A nanobody against a Sphaerisporangium DUF5753 protein

A tryptophan on a helix, flanked by a tyrosine and an isoleucine, was the landmark of this site on the DUF5753 domain-containing protein from Sphaerisporangium. Nearby lay a pair of arginines and a strand bearing leucines.

The target sequence was: MSRLEKGLRTPQPDQAEILDQVFGLSDKEYFVGLYRRILSNPGGPIWWMDWLEEIEPRATVLRSWDPLLVPGLLQTEGYARYLLSREPRIGPEEVEERTRARLRRRSVLERGDPPLVLALFDEGVLRRRIGTDQEMREQLAFLLEAAERPNVTVQVVNPECVSGLLGTFMIAELPDREPDVVYADSPAQGLVSADPNVVYDVWIRYESIRAWAYPENVSLKMIKDVMDQWT

The starting nanobody was: QVQLVESGGGLVQPGGSLRLSCAASGFTFSEASFSWVRQAPGEGFEWVSSIFSNGMKLDGDSAKGRFTTSRDDAKNTLYLQMSNLQPEDTGVYYCATDRANRESGAIYSWGQGTQVTVSS

Structure prediction before any mutation:
């Protein structure tokens, strides 16, 4: 979780330019424009909201796009631990702490009124080795188990969909007509935003990617077939 | 059971117009969001446009300036008004929804499609 996601710092002008580049928004100067609005509007936008503590637990619908990895909300312990153990600059205690935090996210699925979860991920995710063969098999088995829930939909996206390869994002729909909130991941800094222009642009990208998704029944068969290939 | 039935396709000359309909049942239409998706012969699916329960519309590149999505919540019907049709618009057009999943299960649902053919 970046310091920007916790709302502890106003971004610097060069950080705003970097964010525009990361999300393909440089021609619109989206984050540069947001930075200028913060300087001129002391009320501030809500983009500093804590996704894990305030947004994800309150969502009525969670949508994710994952081009390289299993969606974080649906990761098993072994898969998540292997990924986190490969992060530079974190030690074993922090790996365990972050692994537990990632697994706690799944508690959203156990609520009495759970959100709809619509997870889209690239076909290559199924074949990218993260950990051991057994850990991959267990991860794919968990995806099949999660999809048995009436509130969880898992769809695999055709790898010919190149528009999604730029990065992971999520959309949260909130109750009581509150604005949608988006999360956009990045290697430098993540972004949480409810700005209507950012939300609109992320929705455009989401719909474009979803058109390349295989139907759920086809997706589940693909997951099963690839799971059986991990020995 | 969620059902989506597309209609209104047919043969039209280049430059012509068509209005597609999608009749929906088995879920609360007014709470759902909908998309139009098309598939040209031998091609993958292309997202055309979406309309949300709050009235927000998203248009894909193929729809911009030529196609208009609308909804009639009283009739449980989604529409796609297409104008200035060209041969590259030929294909099967589907309507789709995923908000029905909250009431009937978590499944992205679409219909059987309606054929649009643009040729002289």
């Amino acid at each position: 979780m970046s310091r920007l996601e916790k709302g502890l710092r106003t971004p610097q002008p060069d950080q705003a330019e970097i964010l525009d580049q990361v999300f393909g928004l440089s021609d619109k100067e989206y984050f540069v424009g947001l930075y200028r609005r913060i300087l001129s509007n002391p009320g501030g936008p809500i983009w500093w909201m804590d996704w894990l503590e305030e947004i994800e637990p309150r969502a009525t619908v969670l949508r994710s796009w994952d081009p390289l990895l299993v969606p974080g909300l649906l990761q098993t312990e072994g898969y998540a631990r292997y990924l986190l153990s490969r992060e530079p600059r974190i030690g074993p205690e922090e790996v365990e702490e972050r692994t537990r935090a990632r697994l706690r996210r799944r508690s959203v699925l156990e609520r009495g009124d759970p959100p709809l979860v619509l997870a889209l991920f690239d076909e290559g995710v199924l074949r990218r080795r993260i950990g051991t063969d057994q850990e991959m098999r267990e991860q794919l088995a968990f995806l099949l188990e999660a999809a048995e829930r009436p509130n969880v939909t898992v769809q695999v996206v055709n790898p010919e969909c190149v528009s999604g390869l730029l990065g992971t994002f999520m959309i949260a729909e909130l109750p009581d007509r509150e604005p949608d909130v988006v999360y956009a991941d990045s290697p430098a800094q993540g972004l949480v935003s409810a700005d209507p222009n950012v939300v609109y642009d992320v929705w455009i990208r989401y719909e474009s990617i979803r058109a390349w998704a295989y139907p759920e029944n086809v997706s589940l068969k693909m997951i099963k077939d690839v799971m059986d290939q991990w020995t | 059971q969620v059902q989506l039935v597309e209609s209104g396709g047919g043969l039209v000359q280049p430059g012509g117009s068509l209005r597609l309909s999608c009749a929906a049942s088995g879920f609360t239409f007014s709470e759902a969001s909908f998309s139009w998706v098309r598939q040209a012969p031998g091609e993958g699916f292309e997202w055309v446009s979406s309309i949300f329960s709050n009235g927000m519309k998203l248009d894909g590149d193929s729809a911009k300036g030529r196609f208009t999505t609308s909804r009639d919540d009283a009739k449980n019907t989604l529409y796609l008004q297409m104008s200035n049709l060209q041969p590259e618009d030929t294909g099967v057009y589907y309507c789709a929804t995923d908000r029905a999943n909250r009431e009937s299960g978590a499944i992205y649902s679409w219909g059987q499609g309606t054929q649009v053919t643009v040729s002289s």

Every structure and every verdict on binding here came from prediction, and none was checked by experiment. Residues were numbered sequentially along each chain, without an antibody scheme.

At the outset, the binder's framework Trp47 and CDR2 residues Phe52 and Leu58 covered the target helix around Tyr200, Trp203 and Ile204. From CDR3, Asp98 formed salt bridges with the target's Arg63 and Arg210.

The first candidate put threonine in place of Ser35 in CDR1 and leucine in place of Ile107 in CDR3, and ranked far worse than the start. Ser35 had hydrogen-bonded to target Glu207, while Ile107 only grazed the surface. Threonine's extra methyl may have crowded that bond, but the candidate could not be placed reliably on the target.

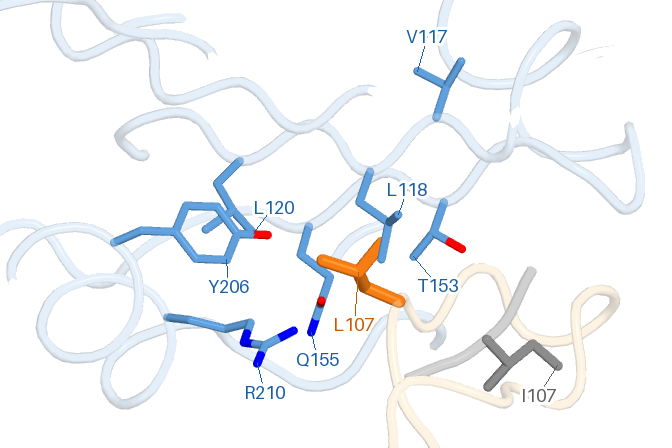
Leucine (orange) in place of Ile107 (gray), overlaid on the earlier pose, with target Leu118, Thr153 and Gln155 in blue. Dashes in these pictures mark polar contacts in a single prediction; the text follows the consensus of the predictions, so the two can differ.

Lysine in place of Leu58, leucine in place of Arg102, methionine in place of Ala106 and valine in place of Ile107 were predicted to diminish binding greatly. No dependable complex emerged. Leu58 had nestled among target Tyr200, Trp203 and Ile204, a greasy patch that probably suited a charge poorly.

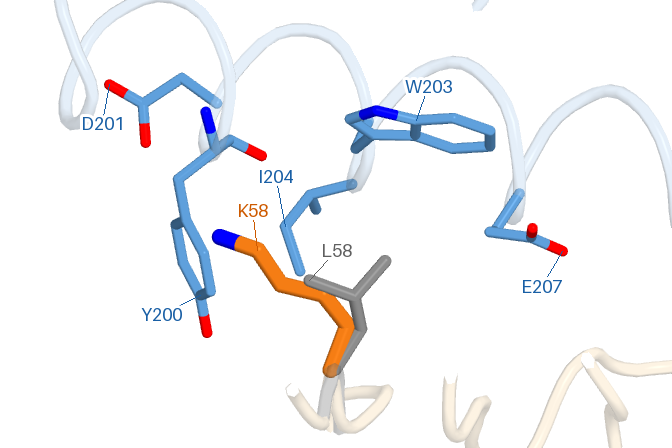
Lysine in place of Leu58, overlaid on the earlier pose near target Tyr200, Trp203 and Ile204.

Next, tyrosine in place of Phe52, valine in place of Asp98 and arginine in place of both Lys57 and Tyr108 ranked far worse. The binder's position was uncertain, but valine had no charge with which to replace the salt bridges of Asp98.

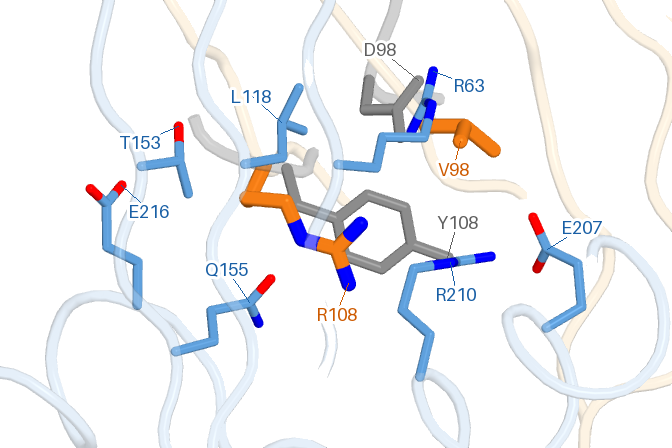
Arginine in place of Tyr108 and valine in place of Asp98, near target Arg63 and Arg210.

Threonine in place of Ser35, serine in place of Asp98, lysine in place of Arg102 and aspartate in place of Gly105 were computed to be strongly unfavorable. Again the acid facing the target's arginines was gone, a plausible cause, though no trustworthy structure supported it.

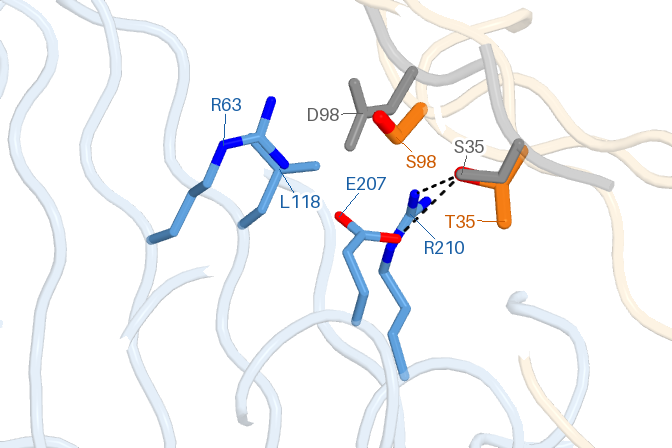
Serine in place of Asp98 and threonine in place of Ser35, near target Arg63, Glu207 and Arg210.

With leucine in place of Ala100 and arginine in place of Tyr108, both in CDR3, the next candidate ranked far better and became the current lead. Ala100 had made no lasting contact, whereas Leu100 reached target Leu116. The binder shifted, settling Ala106 against target Leu118. This nonpolar packing may have outweighed the apparent costs: Arg108 sat beside the similarly charged target Arg210, Ser35 and Ser50 lost their hydrogen bonds to target Glu207, and Asp98 lost its bridge to target Arg63. Neither change was tested alone.

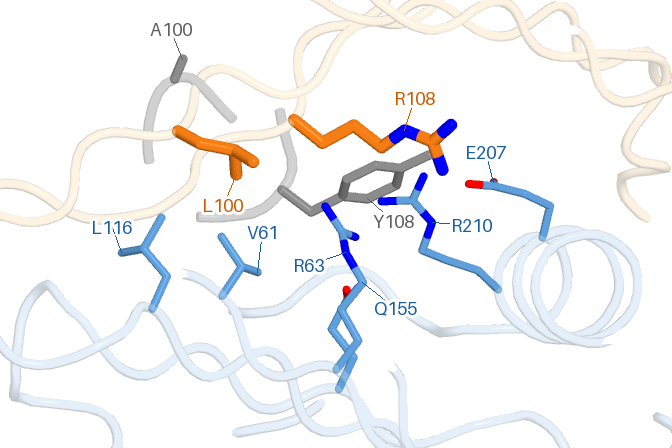
Arginine in place of Tyr108 and leucine in place of Ala100, near target Leu116 and Arg210.

Serine in place of Asn101, aspartate in place of Glu103, proline in place of Ala106 and tyrosine in place of Arg108 ranked far worse than the current lead. Tyrosine lay against target Arg210 again, and Asp98 regained target Arg63. Position 106, however, left target Leu118, a loss that perhaps mattered more.

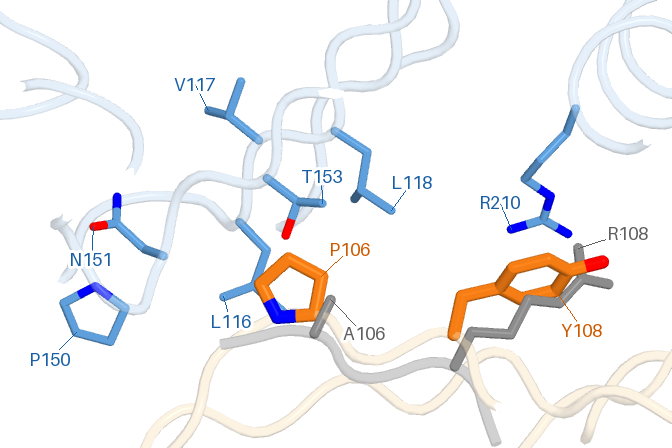
Proline in place of Ala106 and tyrosine in place of Arg108, near target Leu118, Pro150 and Arg210.

Leucine in place of Phe52, arginine in place of both Ser53 and Met56, and glutamate in place of Asp98 were predicted to boost binding, and all were carried into the current lead. Glutamate, one carbon longer, bridged target Arg63 as well as Arg210, while Leu52 stayed against target Trp203. Arg56 only brushed the helix, and Arg53 brought positive charge near target Arg63. The acid's reach was a likely contributor, though it was not isolated.

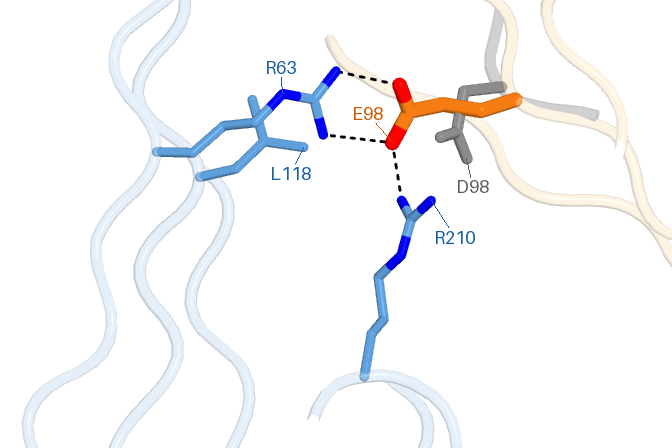
Glutamate in place of Asp98, near target Arg63, Leu118 and Arg210.

A candidate with valine in place of Leu58, histidine in place of Arg102, aspartate in place of Glu103 and arginine in place of Ser104 was computed to be highly unfavorable. The CDR3 positions remained peripheral, but the shorter Val58 no longer reached target Trp203. New contacts between Arg56 and target Pro196 apparently did not compensate.

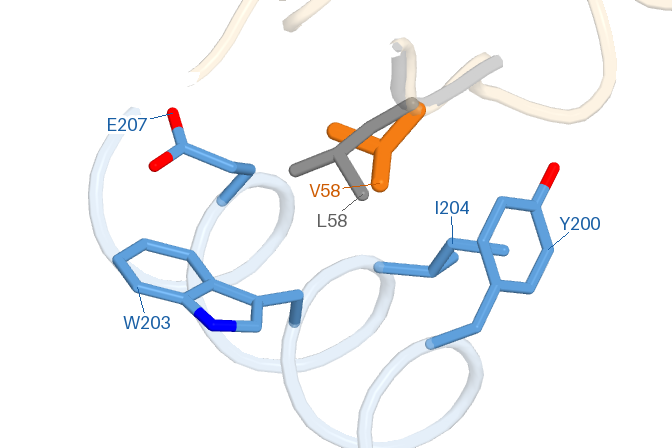
Valine in place of Leu58, near target Tyr200, Trp203 and Ile204.

Lysine in place of Asp59, asparagine in place of Leu100, proline in place of Gly105 and glycine in place of Ala106 ranked far worse. Backbone hydrogen bonds from position 59 to target Tyr200 and from 105 to target Pro150 disappeared, although proline made a new one to target Thr153. Polar Asn100 and tiny Gly106 probably also made poorer partners for the target's leucines.

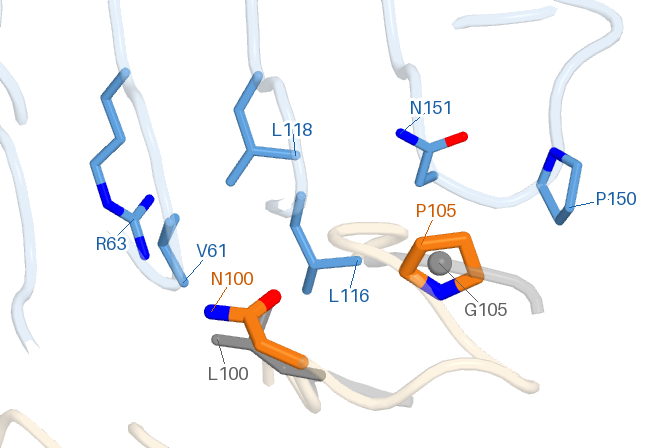
Proline in place of Gly105 and asparagine in place of Leu100, near target Val61, Leu116 and Pro150.

Then came proline in place of Ser50, lysine in place of Arg56, serine in place of Asp59 and glutamate in place of Leu100, together predicted to diminish binding sharply. With no credible arrangement to inspect, the suspects included a charge against target Leu116 and a proline straining CDR2.

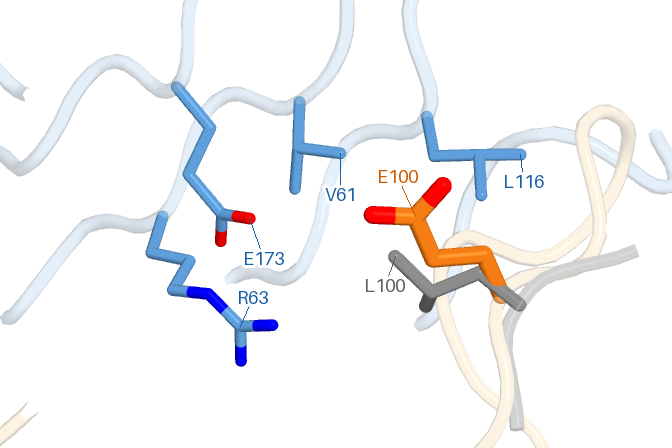
Glutamate in place of Leu100, overlaid on the earlier pose near target Val61, Leu116 and Glu173.

Leucine in place of Arg53, alanine in place of Arg102 and isoleucine in place of both Leu58 and Arg108 ranked far worse. Both close approaches between positive charges were gone, but Ile58 traded target Ile204 for Glu207. Side-chain shape at 58 may have mattered, though the contacts explained the drop only partly.

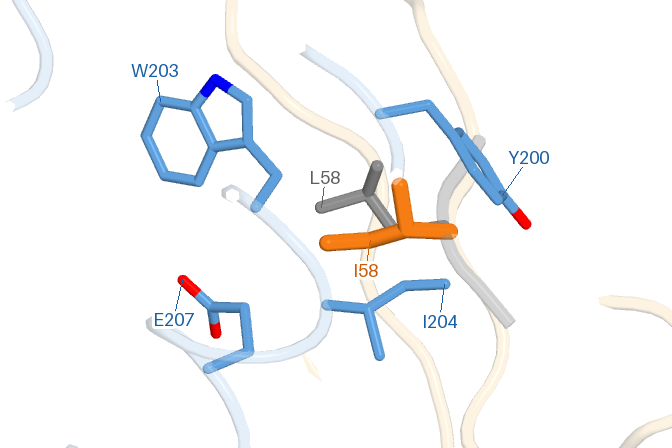
Isoleucine in place of Leu58, near target Tyr200, Trp203, Ile204 and Glu207.

Putting glutamine in place of Leu52, asparagine in place of Glu98, alanine in place of Gly105 and glycine in place of Ala106 was computed to be very unfavorable. The geometry was unresolved. Neutral asparagine could not keep the salt bridges, and glycine lacked the methyl that had faced target Leu118.

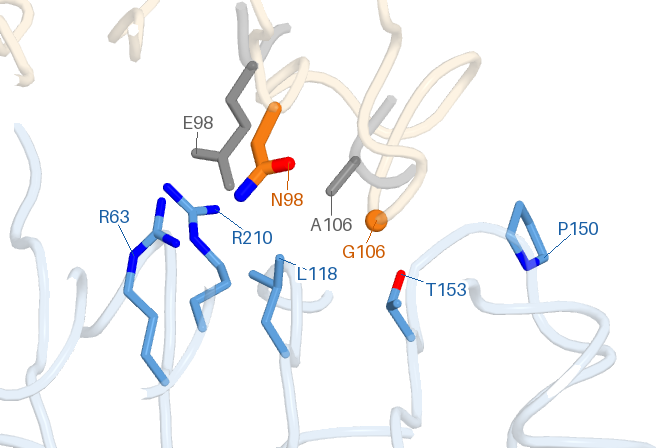
Asparagine in place of Glu98 and glycine in place of Ala106, near target Arg63, Leu118 and Arg210.

Valine in place of Leu52, serine in place of Glu98, leucine in place of Glu103 and isoleucine in place of Ser104 ranked far worse, with no convincing fit. Positions 103 and 104 had merely skimmed target Pro150, so the missing acid or the shorter side chain at 52 seemed likelier causes.

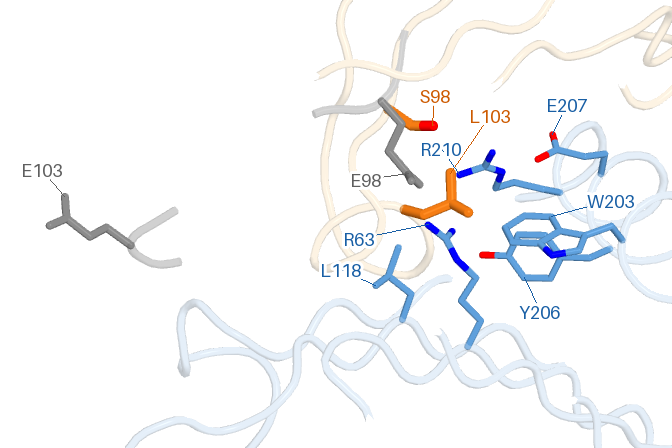
Serine in place of Glu98 and leucine in place of Glu103, overlaid on the earlier pose near target Arg63 and Arg210.

Within CDR2, alanine in place of Leu52, serine in place of Arg56, arginine in place of Lys57 and asparagine in place of Leu58 were predicted to diminish binding severely. The binder found no reliable position, plausibly because both leucines covering target Trp203 were gone.

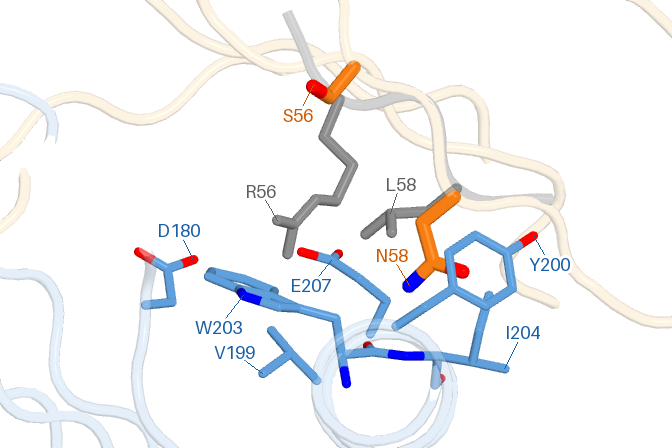
Asparagine in place of Leu58 and serine in place of Arg56, overlaid on the earlier pose near target Tyr200 and Trp203.

Tyrosine in place of Leu52, paired with threonine in place of Gly105, ranked far worse. Tyrosine kept contact with target Trp203 and added a hydrogen bond to target Glu207. Yet the binder shifted, position 105 lost its backbone bond to target Pro150, and Ala106 left target Leu118. Either change could have unseated the loop.

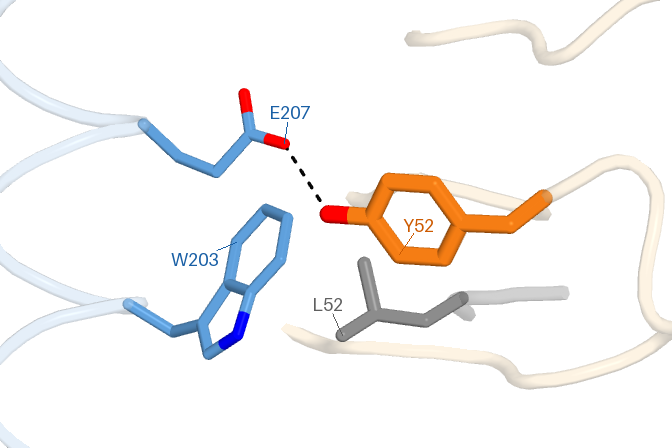
Tyrosine in place of Leu52, near target Trp203 and Glu207.

Aspartate in place of Glu98 and serine in place of Asn101 were computed to be strongly unfavorable. The shorter acid held target Arg210 but lost Arg63, while Ser35 regained its bond to target Glu207. Position 101 stayed marginal, which pointed toward acid length, though an effect of serine on the loop remained possible.

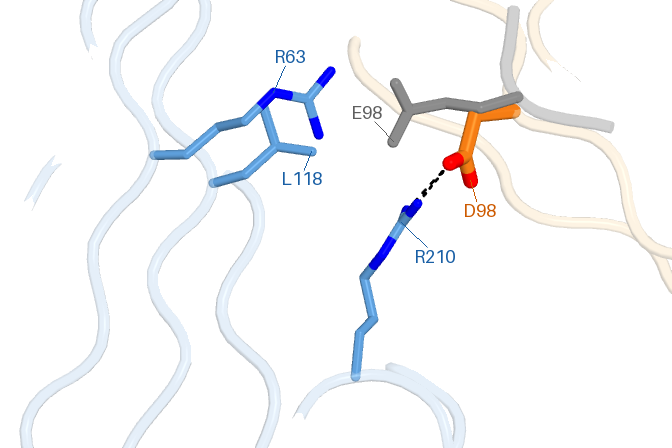
Aspartate in place of Glu98, near target Arg63, Leu118 and Arg210.

Methionine in place of Leu52, asparagine in place of Asp59, aspartate in place of Glu98 and tyrosine in place of Leu100 ranked far worse. The complex was too uncertain to interpret, but the shortened acid and a bulky ring beside target Leu116 may both have contributed.

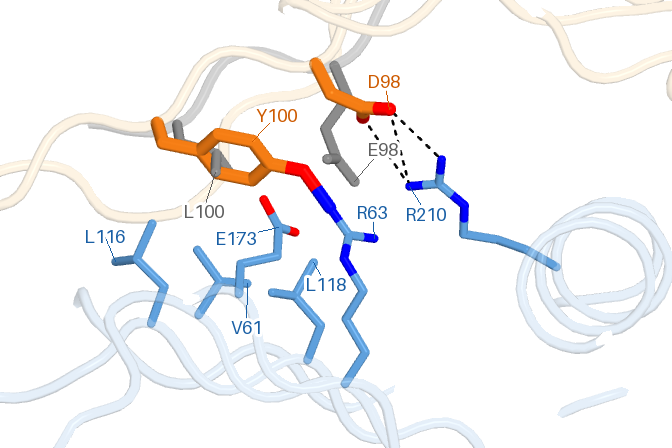
Tyrosine in place of Leu100 and aspartate in place of Glu98, near target Arg63, Leu116 and Arg210.

The best design therefore carried Leu52, Arg53, Arg56, Glu98, Leu100 and Arg108. It ranked far better than the start, and its interface was predicted with confidence.

Its sequence was: QVQLVESGGGLVQPGGSLRLSCAASGFTFSEASFSWVRQAPGEGFEWVSSILRNGRKLDGDSAKGRFTTSRDDAKNTLYLQMSNLQPEDTGVYYCATERLNRESGAIRSWGQGTQVTVSS

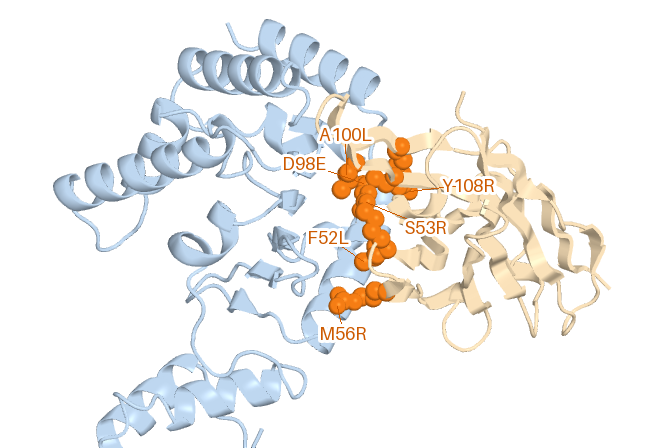
The final complex, with the target pale blue, the binder pale orange and the changed side chains as orange spheres.

Since changes always came in groups, the lessons for single positions were inferences. On the target helix, the predictions favored nonpolar cover for Tyr200, Trp203 and Ile204, supplied by the binder's Leu52, Leu58 and unvaried Trp47. They favored glutamate at 98, long enough to span target Arg63 and Arg210, and leucine at 100 and alanine at 106 against target Leu116 and Leu118. Backbone hydrogen bonds from the binder's Asp59 and Gly105 completed the interface, while its Arg53 and Arg108 were tolerated near positive charges without being shown to help. The predictions argued against removing or shortening the acid at 98, placing polar or beta-branched residues at 58, making 100 polar, and replacing the small residues at 105 and 106.